Side-chain changes in a minibinder designed against prefoldin subunit 4

The target is prefoldin subunit 4 from Coccoidea.

Target sequence: MSSTQQKSSFNPESEVHITYDDQQKINKFARLNAKYEDFKEEIQGKKSELQNLEDAISELMLSDENEQVMYSEGEIFLYKDVTNAQESLEQYKNELLTMAADIEKEISSLKDQIDELKAHLYAKFGSNIHLEMEE

Starting binder sequence: KKKKKKKYIFVFIIPDEVADDVVDLLRQLSGTVKTFKLSDGTTIIIGRVVIDDDDEDVIDEFIPLARSILRNR

Here is the predicted structure of the unmutated complex.
């Protein structure tokens, strides 16, 4: 009588057979889920940076419009007026918005693929497989 | 009653590795400093420094010190 096996993976004594194709789908699910989680963290970072950059622009705009700004990129110091410095920061903001849009597209594509793999694996194995952490 | 002051605004777009050194330098000038981190290893620093009108030499000394920090990373 061996009833001591109760851990969270496949039940090794079950009647379920795992084919090579099944193993490949499980491996793909793990890869895509890791990518999805990485992009979810990255998009949160981008949103925080966009807020920080908006705050930087707002801080700069508190200055009088004819004040000179010592603007440094690398070792080069340039005198700019407030408007030109704002335009430089706005360019950075537009780059972040483009990156965020691209990441959102990747997240959506990954979600669709992951959901397809989950549906297939749960349909075949049911309660014999444990694929994701619910939170 | 009112003293003459010059206001200086600094915007740095610099690597994270040297950002703390630049912040420290700006704070030695009694400046207000705000930092804004980007995802590519870059930090934006906005510093505001108010200097007595007759202390222009402080700003002339600041630029070489800041440039030295940027070169030594």
């Amino acid at each position: 009588m061996s009833s001591t096996q109760q851990k969270s993976s496949f039940n090794p004594e079950s009647e379920v057979h795992i084919t090579y194709d099944d193993q490949q789908k499980i491996n793909k699910f793990a890869r895509l889920n890791a990518k999805y989680e990485d992009f979810k963290e990255e998009i949160q970072g981008k949103k925080s940076e966009l807020q920080n950059l908006e705050d930087a622009i707002s801080e700069l705009m508190l200055s009088d419009e004819n004040e000179q700004v010592m603007y440094s990129e690398g070792e080069i110091f340039l005198y700019k007026d407030v408007t030109n410095a704002q335009e430089s920061l706005e360019q950075y903001k537009n780059e972040l918005l483009t990156m965020a849009a691209d990441i959102e597209k990747e997240i959506s594509s990954l979600k669709d693929q992951i959901d397809e793999l989950k549906a297939h694996l749960y349909a075949k194995f049911g309660s014999n497989i444990h694929l994701e952490m619910e939170e | 009653k009112k003293k003459k002051k010059k206001k200086y605004i600094f915007v740095f777009i610099i690597p994270d590795e040297v950002a703390d050194d630049v912040v420290d330098l700006l704070r030695q000038l009694s400046g207000t400093v705000k930092t804004f981190k980007l995802s590519d290893g870059t930090t934006i620093i906005i510093g505001r420094v108010v200097i007595d009108d007759d202390d222009e030499d402080v700003i002339d000394e600041f630029i070489p010190l800041a440039r030295s920090i940027l070169r030594n990373r």

All structures and outcomes described here are computed rather than measured, so any judgement of binding is a prediction.

The first candidate carries F12Y and scores below the starting design. Phe12, in the binder's first strand, rests against Ser72 and Phe77 of the target. Tyrosine keeps these contacts, but nearby the binder's Val11 loses touch with target Val69. The added hydroxyl forms no hydrogen bond with the target, and a plausible inference is that it sits poorly beside a nonpolar ring and disturbs the fit of the strand.

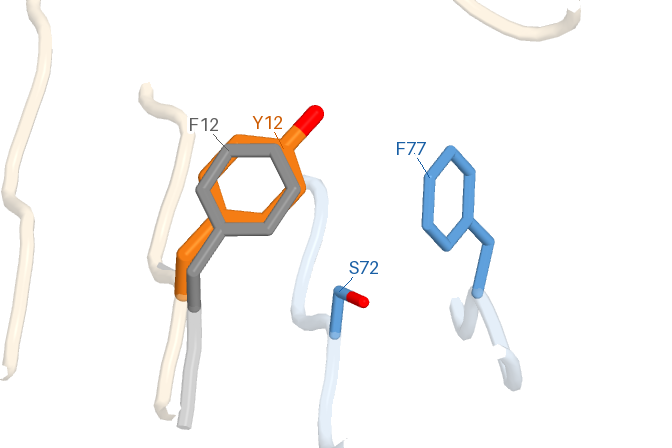
F12Y beside target Ser72 and Phe77, with the old side chain in gray, the new one in orange and target residues in blue. The close-ups each come from a single predicted structure, whose polar contacts are dashed; the text goes by what most predictions agree on, which may be fewer bonds.

With L38F/A66S, the score is about level with the start, which remains the best design so far. Leu38, in the binder's second strand, lies against target Tyr92, while the larger phenylalanine also reaches Glu49, Leu53 and Leu96. In the binder's second helix, alanine and serine at position 66 both just graze target Phe77. The wider reach of the ring brings no net gain in this pairing.

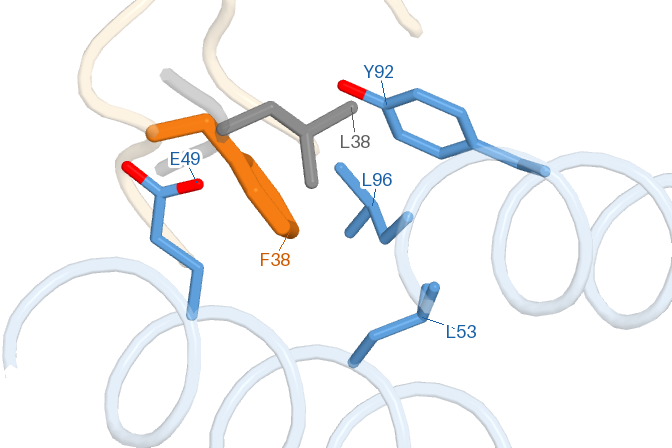
L38F with target Glu49, Leu53, Tyr92 and Leu96.

K7N/I9F, also in the first strand, scores below the starting design. Binder residue 7 only brushes target Glu67, whether lysine or asparagine. Phe9 retains the packing of Ile9 against target Glu67 and Val69 and its backbone hydrogen bond to Met70, but it extends to Ser63, and the binder's Arg48 loses its hydrogen bond to that serine. The ring may crowd this bond out, although removing a positive charge near Glu67 could also contribute.

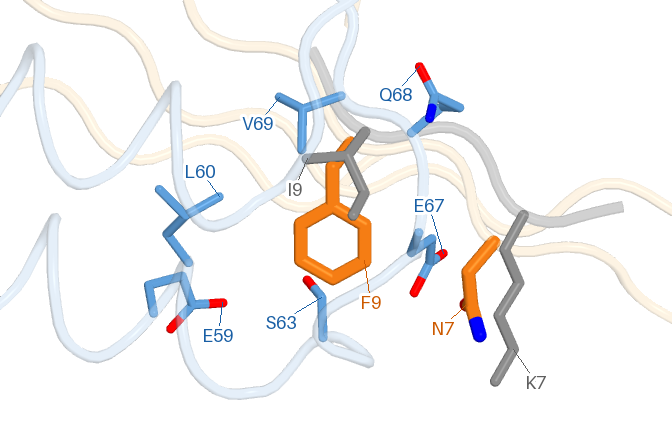
I9F and K7N near target Glu59, Ser63, Glu67 and Val69.

The candidate K7R/D40N scores above the start and becomes the best design so far. Arg7 keeps the charge of lysine and the same marginal contact with target Glu67. In a binder loop, Asp40 has no stable partner on the target, whereas Asn40 hydrogen-bonds to Tyr92. The neutral amide also removes a negative charge from the vicinity of target Glu49, which may relieve repulsion. The two changes cannot be credited separately, and both are carried forward.

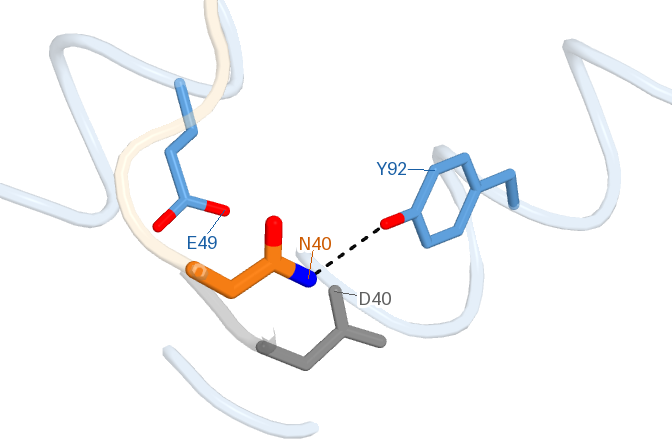
D40N with target Glu49 and Tyr92.

Adding R48A/A66W gives a score below the best design so far. Arg48, in the binder's third strand, forms a salt bridge with target Glu59 and hydrogen bonds to both the Glu59 backbone and Ser63. Alanine can supply none of these, and the binder's Ile46 also loses its contact with target Leu60. Trp66 lies against target Phe77, as Ala66 does in the best design so far. Loss of the arginine's polar network is the likelier cause, though a cost from the bulky tryptophan is not excluded.

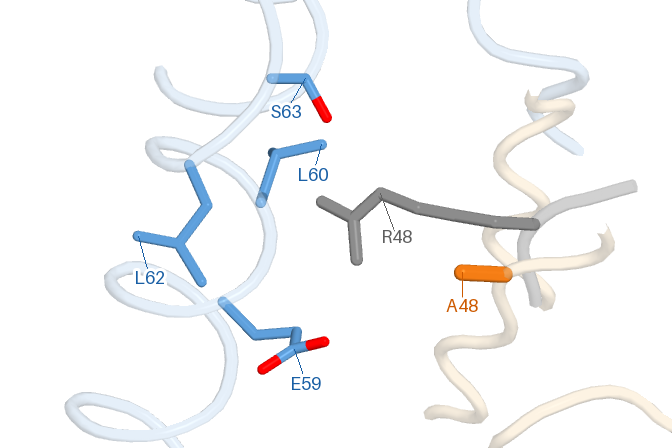
R48A with target Glu59, Leu60, Leu62 and Ser63.

S68R leaves the score essentially unchanged and is not retained. Position 68 belongs to the binder's second helix, and neither serine nor arginine makes lasting contact with the target. Although the target carries many acidic residues, a positive charge with no partner in reach appears to add little.

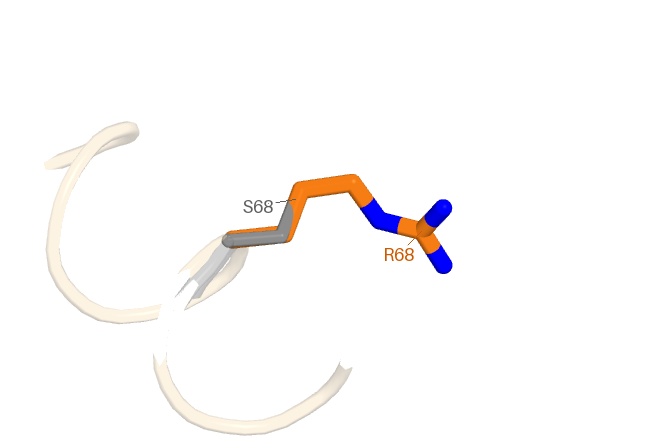
S68R, with no target residue close enough to be drawn.

N40P scores above the best design so far and takes its place. Proline gives up the hydrogen bond from Asn40 to target Tyr92 and only grazes Glu49. The binder's Ser39 loses its hydrogen bond to Glu49, and its Leu38 shifts from Glu49 to target Leu53, a better match for a hydrocarbon side chain. Because proline restricts the backbone, it may hold the loop in a shape that favors this packing. The Asn40 hydrogen bond is evidently dispensable, and the feature that asparagine and proline share is the absence of aspartate's charge.

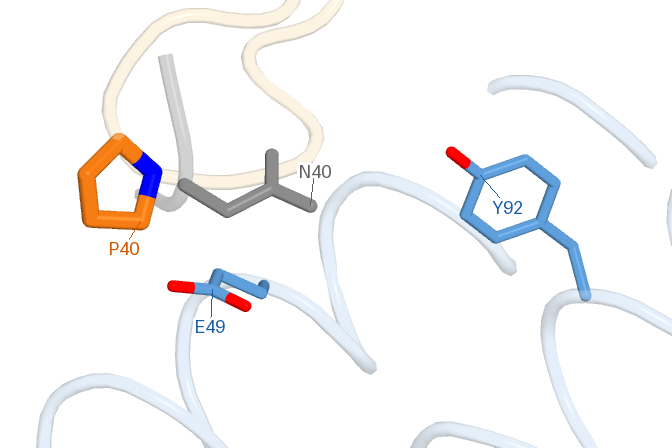
N40P with target Glu49 and Tyr92.

For R27K/I44L, the score is comparable to that of the Pro40 design, and neither change is kept. Residue 27, in the binder's first helix, has no regular target contact as arginine or lysine. In the third strand, Ile44 sits against target Ala56, and leucine touches Leu89 as well. This nonpolar site seems to accept either isomer.

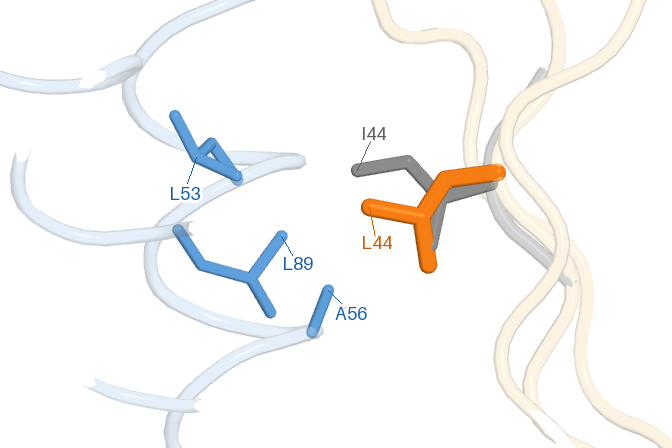
I44L with target Leu53, Ala56 and Leu89.

K37E likewise scores on a par with the best design so far. Residue 37, in the binder's second strand, hydrogen-bonds to target Asn52 through its backbone, both before and after the change. An interaction made by the main chain need not depend on the side chain, which probably explains why even a reversal of charge is tolerated.

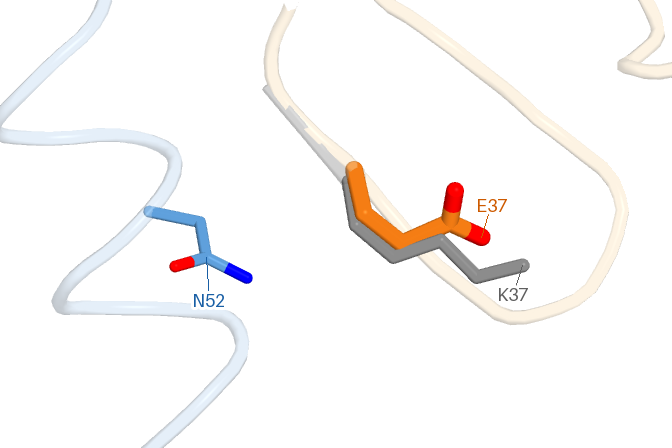
K37E with target Asn52.

The pair I13F/S39G scores neither above nor below the best design so far. Ile13, in the binder's first strand, contacts target Tyr71 and Glu73 and forms backbone hydrogen bonds with Ser72 and Gly74. Phenylalanine preserves those bonds and the Glu73 contact, but exchanges Tyr71 for Leu89 and Tyr92, so one nonpolar contact surface may simply replace another. Binder residue 39 skims target Glu49 as either serine or glycine.

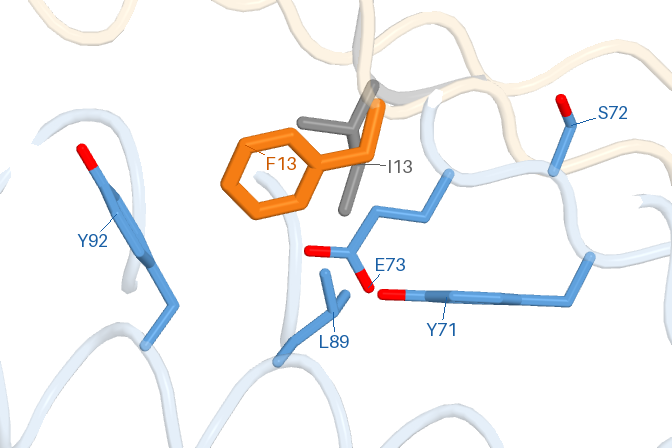
I13F with target Tyr71, Ser72, Glu73, Leu89 and Tyr92.

I44L/I46L, a pair of changes in the third strand, makes no appreciable difference to the score. The binder's Leu44 again adds target Leu89 to its contact with Ala56. Ile46 covers target Ala56, Glu59 and Leu60, whereas Leu46 no longer reaches Ala56. Both positions keep their size and hydrophobicity, and this face of the target helix appears indifferent to where the side chains branch.

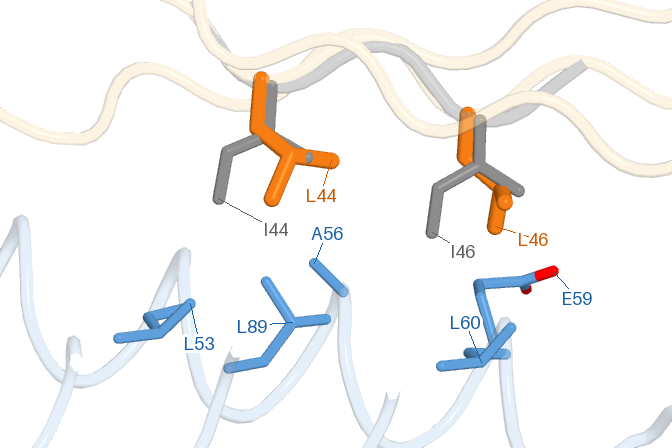
I46L and I44L with target Leu53, Ala56, Glu59, Leu60 and Leu89.

The candidate F36H/L38N scores far below the best design so far. In the binder's second strand, Phe36 lies along the target helix over Asn52, Asp55, Ala56 and Glu59; the smaller, more polar histidine loses Glu59. Asn38 abandons the contacts of Leu38 with target Leu53 and Tyr92 and meets Glu49 instead. The binder's Ile44 gains a contact with Leu53, but this does not make up the deficit. The result suggests that this strand needs to cover the helix with nonpolar side chains, though the share due to each change is unknown.

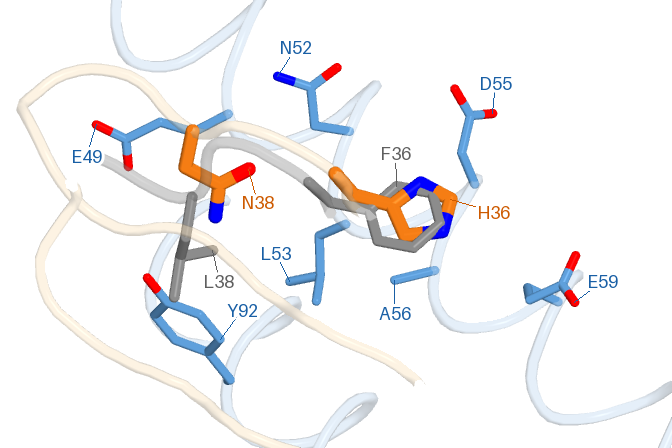
F36H and L38N with target Glu49, Asn52, Leu53, Asp55, Ala56, Glu59 and Tyr92.

With L38V/S39G, the score rises above that of the Pro40 design, making this the best design so far. Val38 keeps the leucine's contacts with target Leu53 and Tyr92, adds Asn52, and accepts or donates a hydrogen bond to Tyr92 through its backbone. Gly39 lightly touches Tyr92 as well as Glu49. Valine is well suited to strands, and its shorter side chain may let the backbone approach the target more closely. S39G brings no gain alongside I13F, which points toward the valine, but a flexible glycine may be needed to permit the adjustment. Both changes are carried forward.

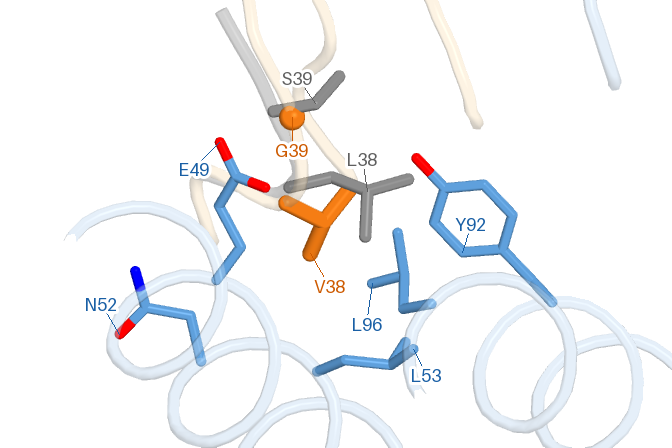
L38V and S39G with target Glu49, Asn52, Leu53, Tyr92 and Leu96.

On this background, Y8F/I13F scores much the same as the best design so far. The binder's Tyr8 has no persistent target contact, and Phe8 merely brushes Gln68. Phe13 retains the backbone hydrogen bond to target Ser72 and the contact with Glu73, while trading Tyr71 for Tyr92. Neither ring seems to add enough new packing to matter.

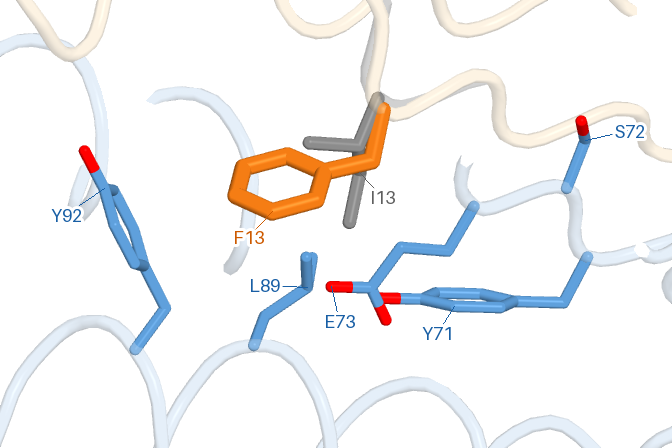
I13F, from the Y8F/I13F candidate, with target Tyr71, Ser72, Glu73, Leu89 and Tyr92.

I13F alone also matches the score of the best design so far. The ring leaves target Tyr71 and reaches Leu89 and Tyr92, with the Glu73 contact and the Ser72 backbone bond intact. Since no other change is present, this candidate shows directly that isoleucine and phenylalanine are about equivalent here in the predictions.

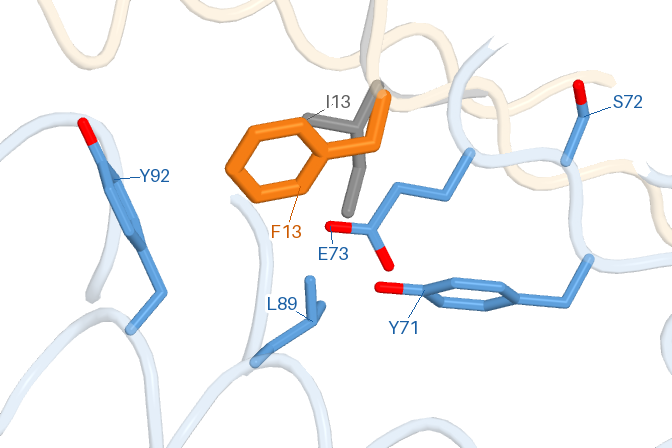
I13F alone, with target Tyr71, Ser72, Glu73, Leu89 and Tyr92.

When the changes are K2N/I13F, the score again stays level, so Ile13 remains in place. Residue 2, near the binder's amino terminus, does not engage the target as lysine or asparagine. Phe13 makes the same exchange of Tyr71 for Leu89 and Tyr92, and here its backbone bonds to target Gly74 as well as Ser72. That additional bond yields no visible benefit.

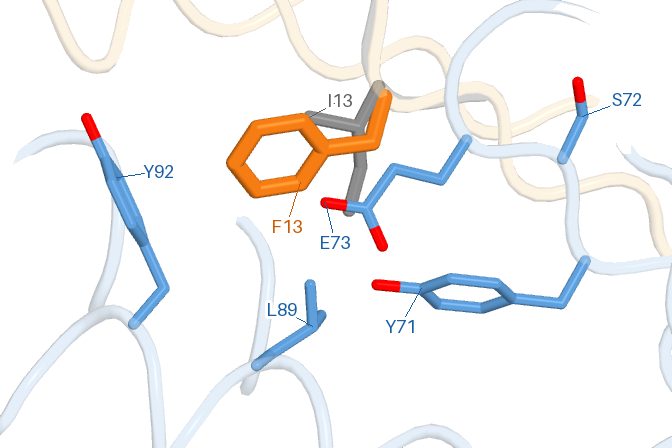
I13F, from the K2N/I13F candidate, with target Tyr71, Ser72, Glu73, Leu89 and Tyr92.

I9V/I59V scores about even with the best design so far and is not adopted. The shorter Val9 loses target Glu67 but keeps the packing against Val69 and the backbone hydrogen bond to Met70. In the binder's second helix, Ile59 has no settled target contact, and Val59 only grazes Met70. The contact between residue 9 and Glu67 therefore seems expendable.

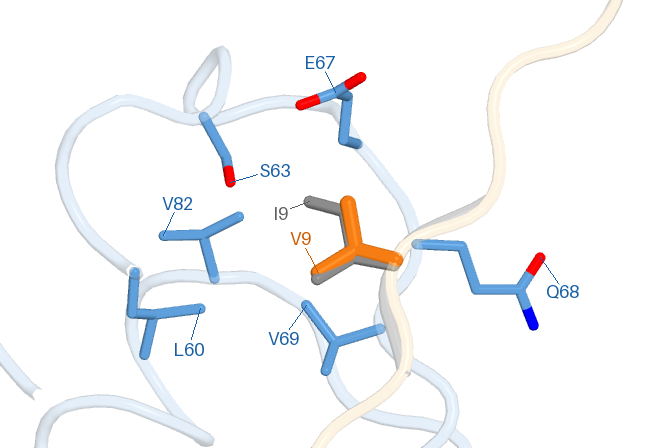
I9V with target Leu60, Ser63, Glu67, Gln68, Val69 and Val82.

The best design overall is the L38V/S39G candidate, which differs from the start by K7R/L38V/S39G/D40P. It scores far above the starting design, and its interface is predicted with confidence.

Final binder sequence: KKKKKKRYIFVFIIPDEVADDVVDLLRQLSGTVKTFKVGPGTTIIIGRVVIDDDDEDVIDEFIPLARSILRNR

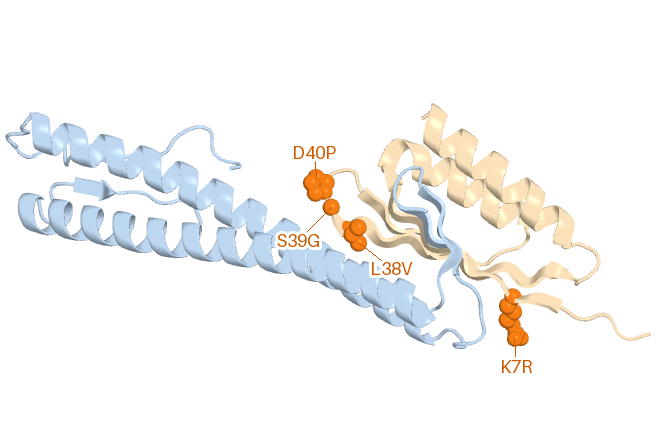
The final complex, with the target in pale blue, the binder in pale orange and the side chains that differ from the start as orange spheres.

The predictions favor a binder that pairs its first strand with the target's strand at Met70 and Ser72, through the backbones of residues 9, 11 and 13, and presents nonpolar side chains along it. Position 9 suits isoleucine or valine, position 12 prefers phenylalanine to tyrosine, and position 13 accepts isoleucine or phenylalanine. The binder's Phe10 and Ile63 cover target Met70, while its Phe12, Ile63, Arg67 and Leu70 surround Phe77 and its Arg71 pairs with Glu75. Of these, only Phe12 is varied, so the roles of the others rest on modelled contacts.

Against the target helix from Asn52 to Leu60 and the neighboring Tyr92, the favored arrangement is phenylalanine at binder position 36, a nonpolar residue at 38, and isoleucine or leucine at 44 and 46. The best-scoring combination is Val38 followed by Gly39 and an uncharged Pro40. At the edge of this surface, the binder's Lys34 and Arg48 meet the charge of target Glu59, and Arg48 also bonds to Ser63.

The predictions argue against polar replacements at 36 and 38 together and a hydroxyl on the ring at 12. Less firmly, because these come from paired changes, they disfavor shortening Arg48, a bulky ring at 9 and an acidic residue at 40. Larger side chains that merely reach more of the target, and charge changes on side chains that do not engage it, bring no predicted gain in binding.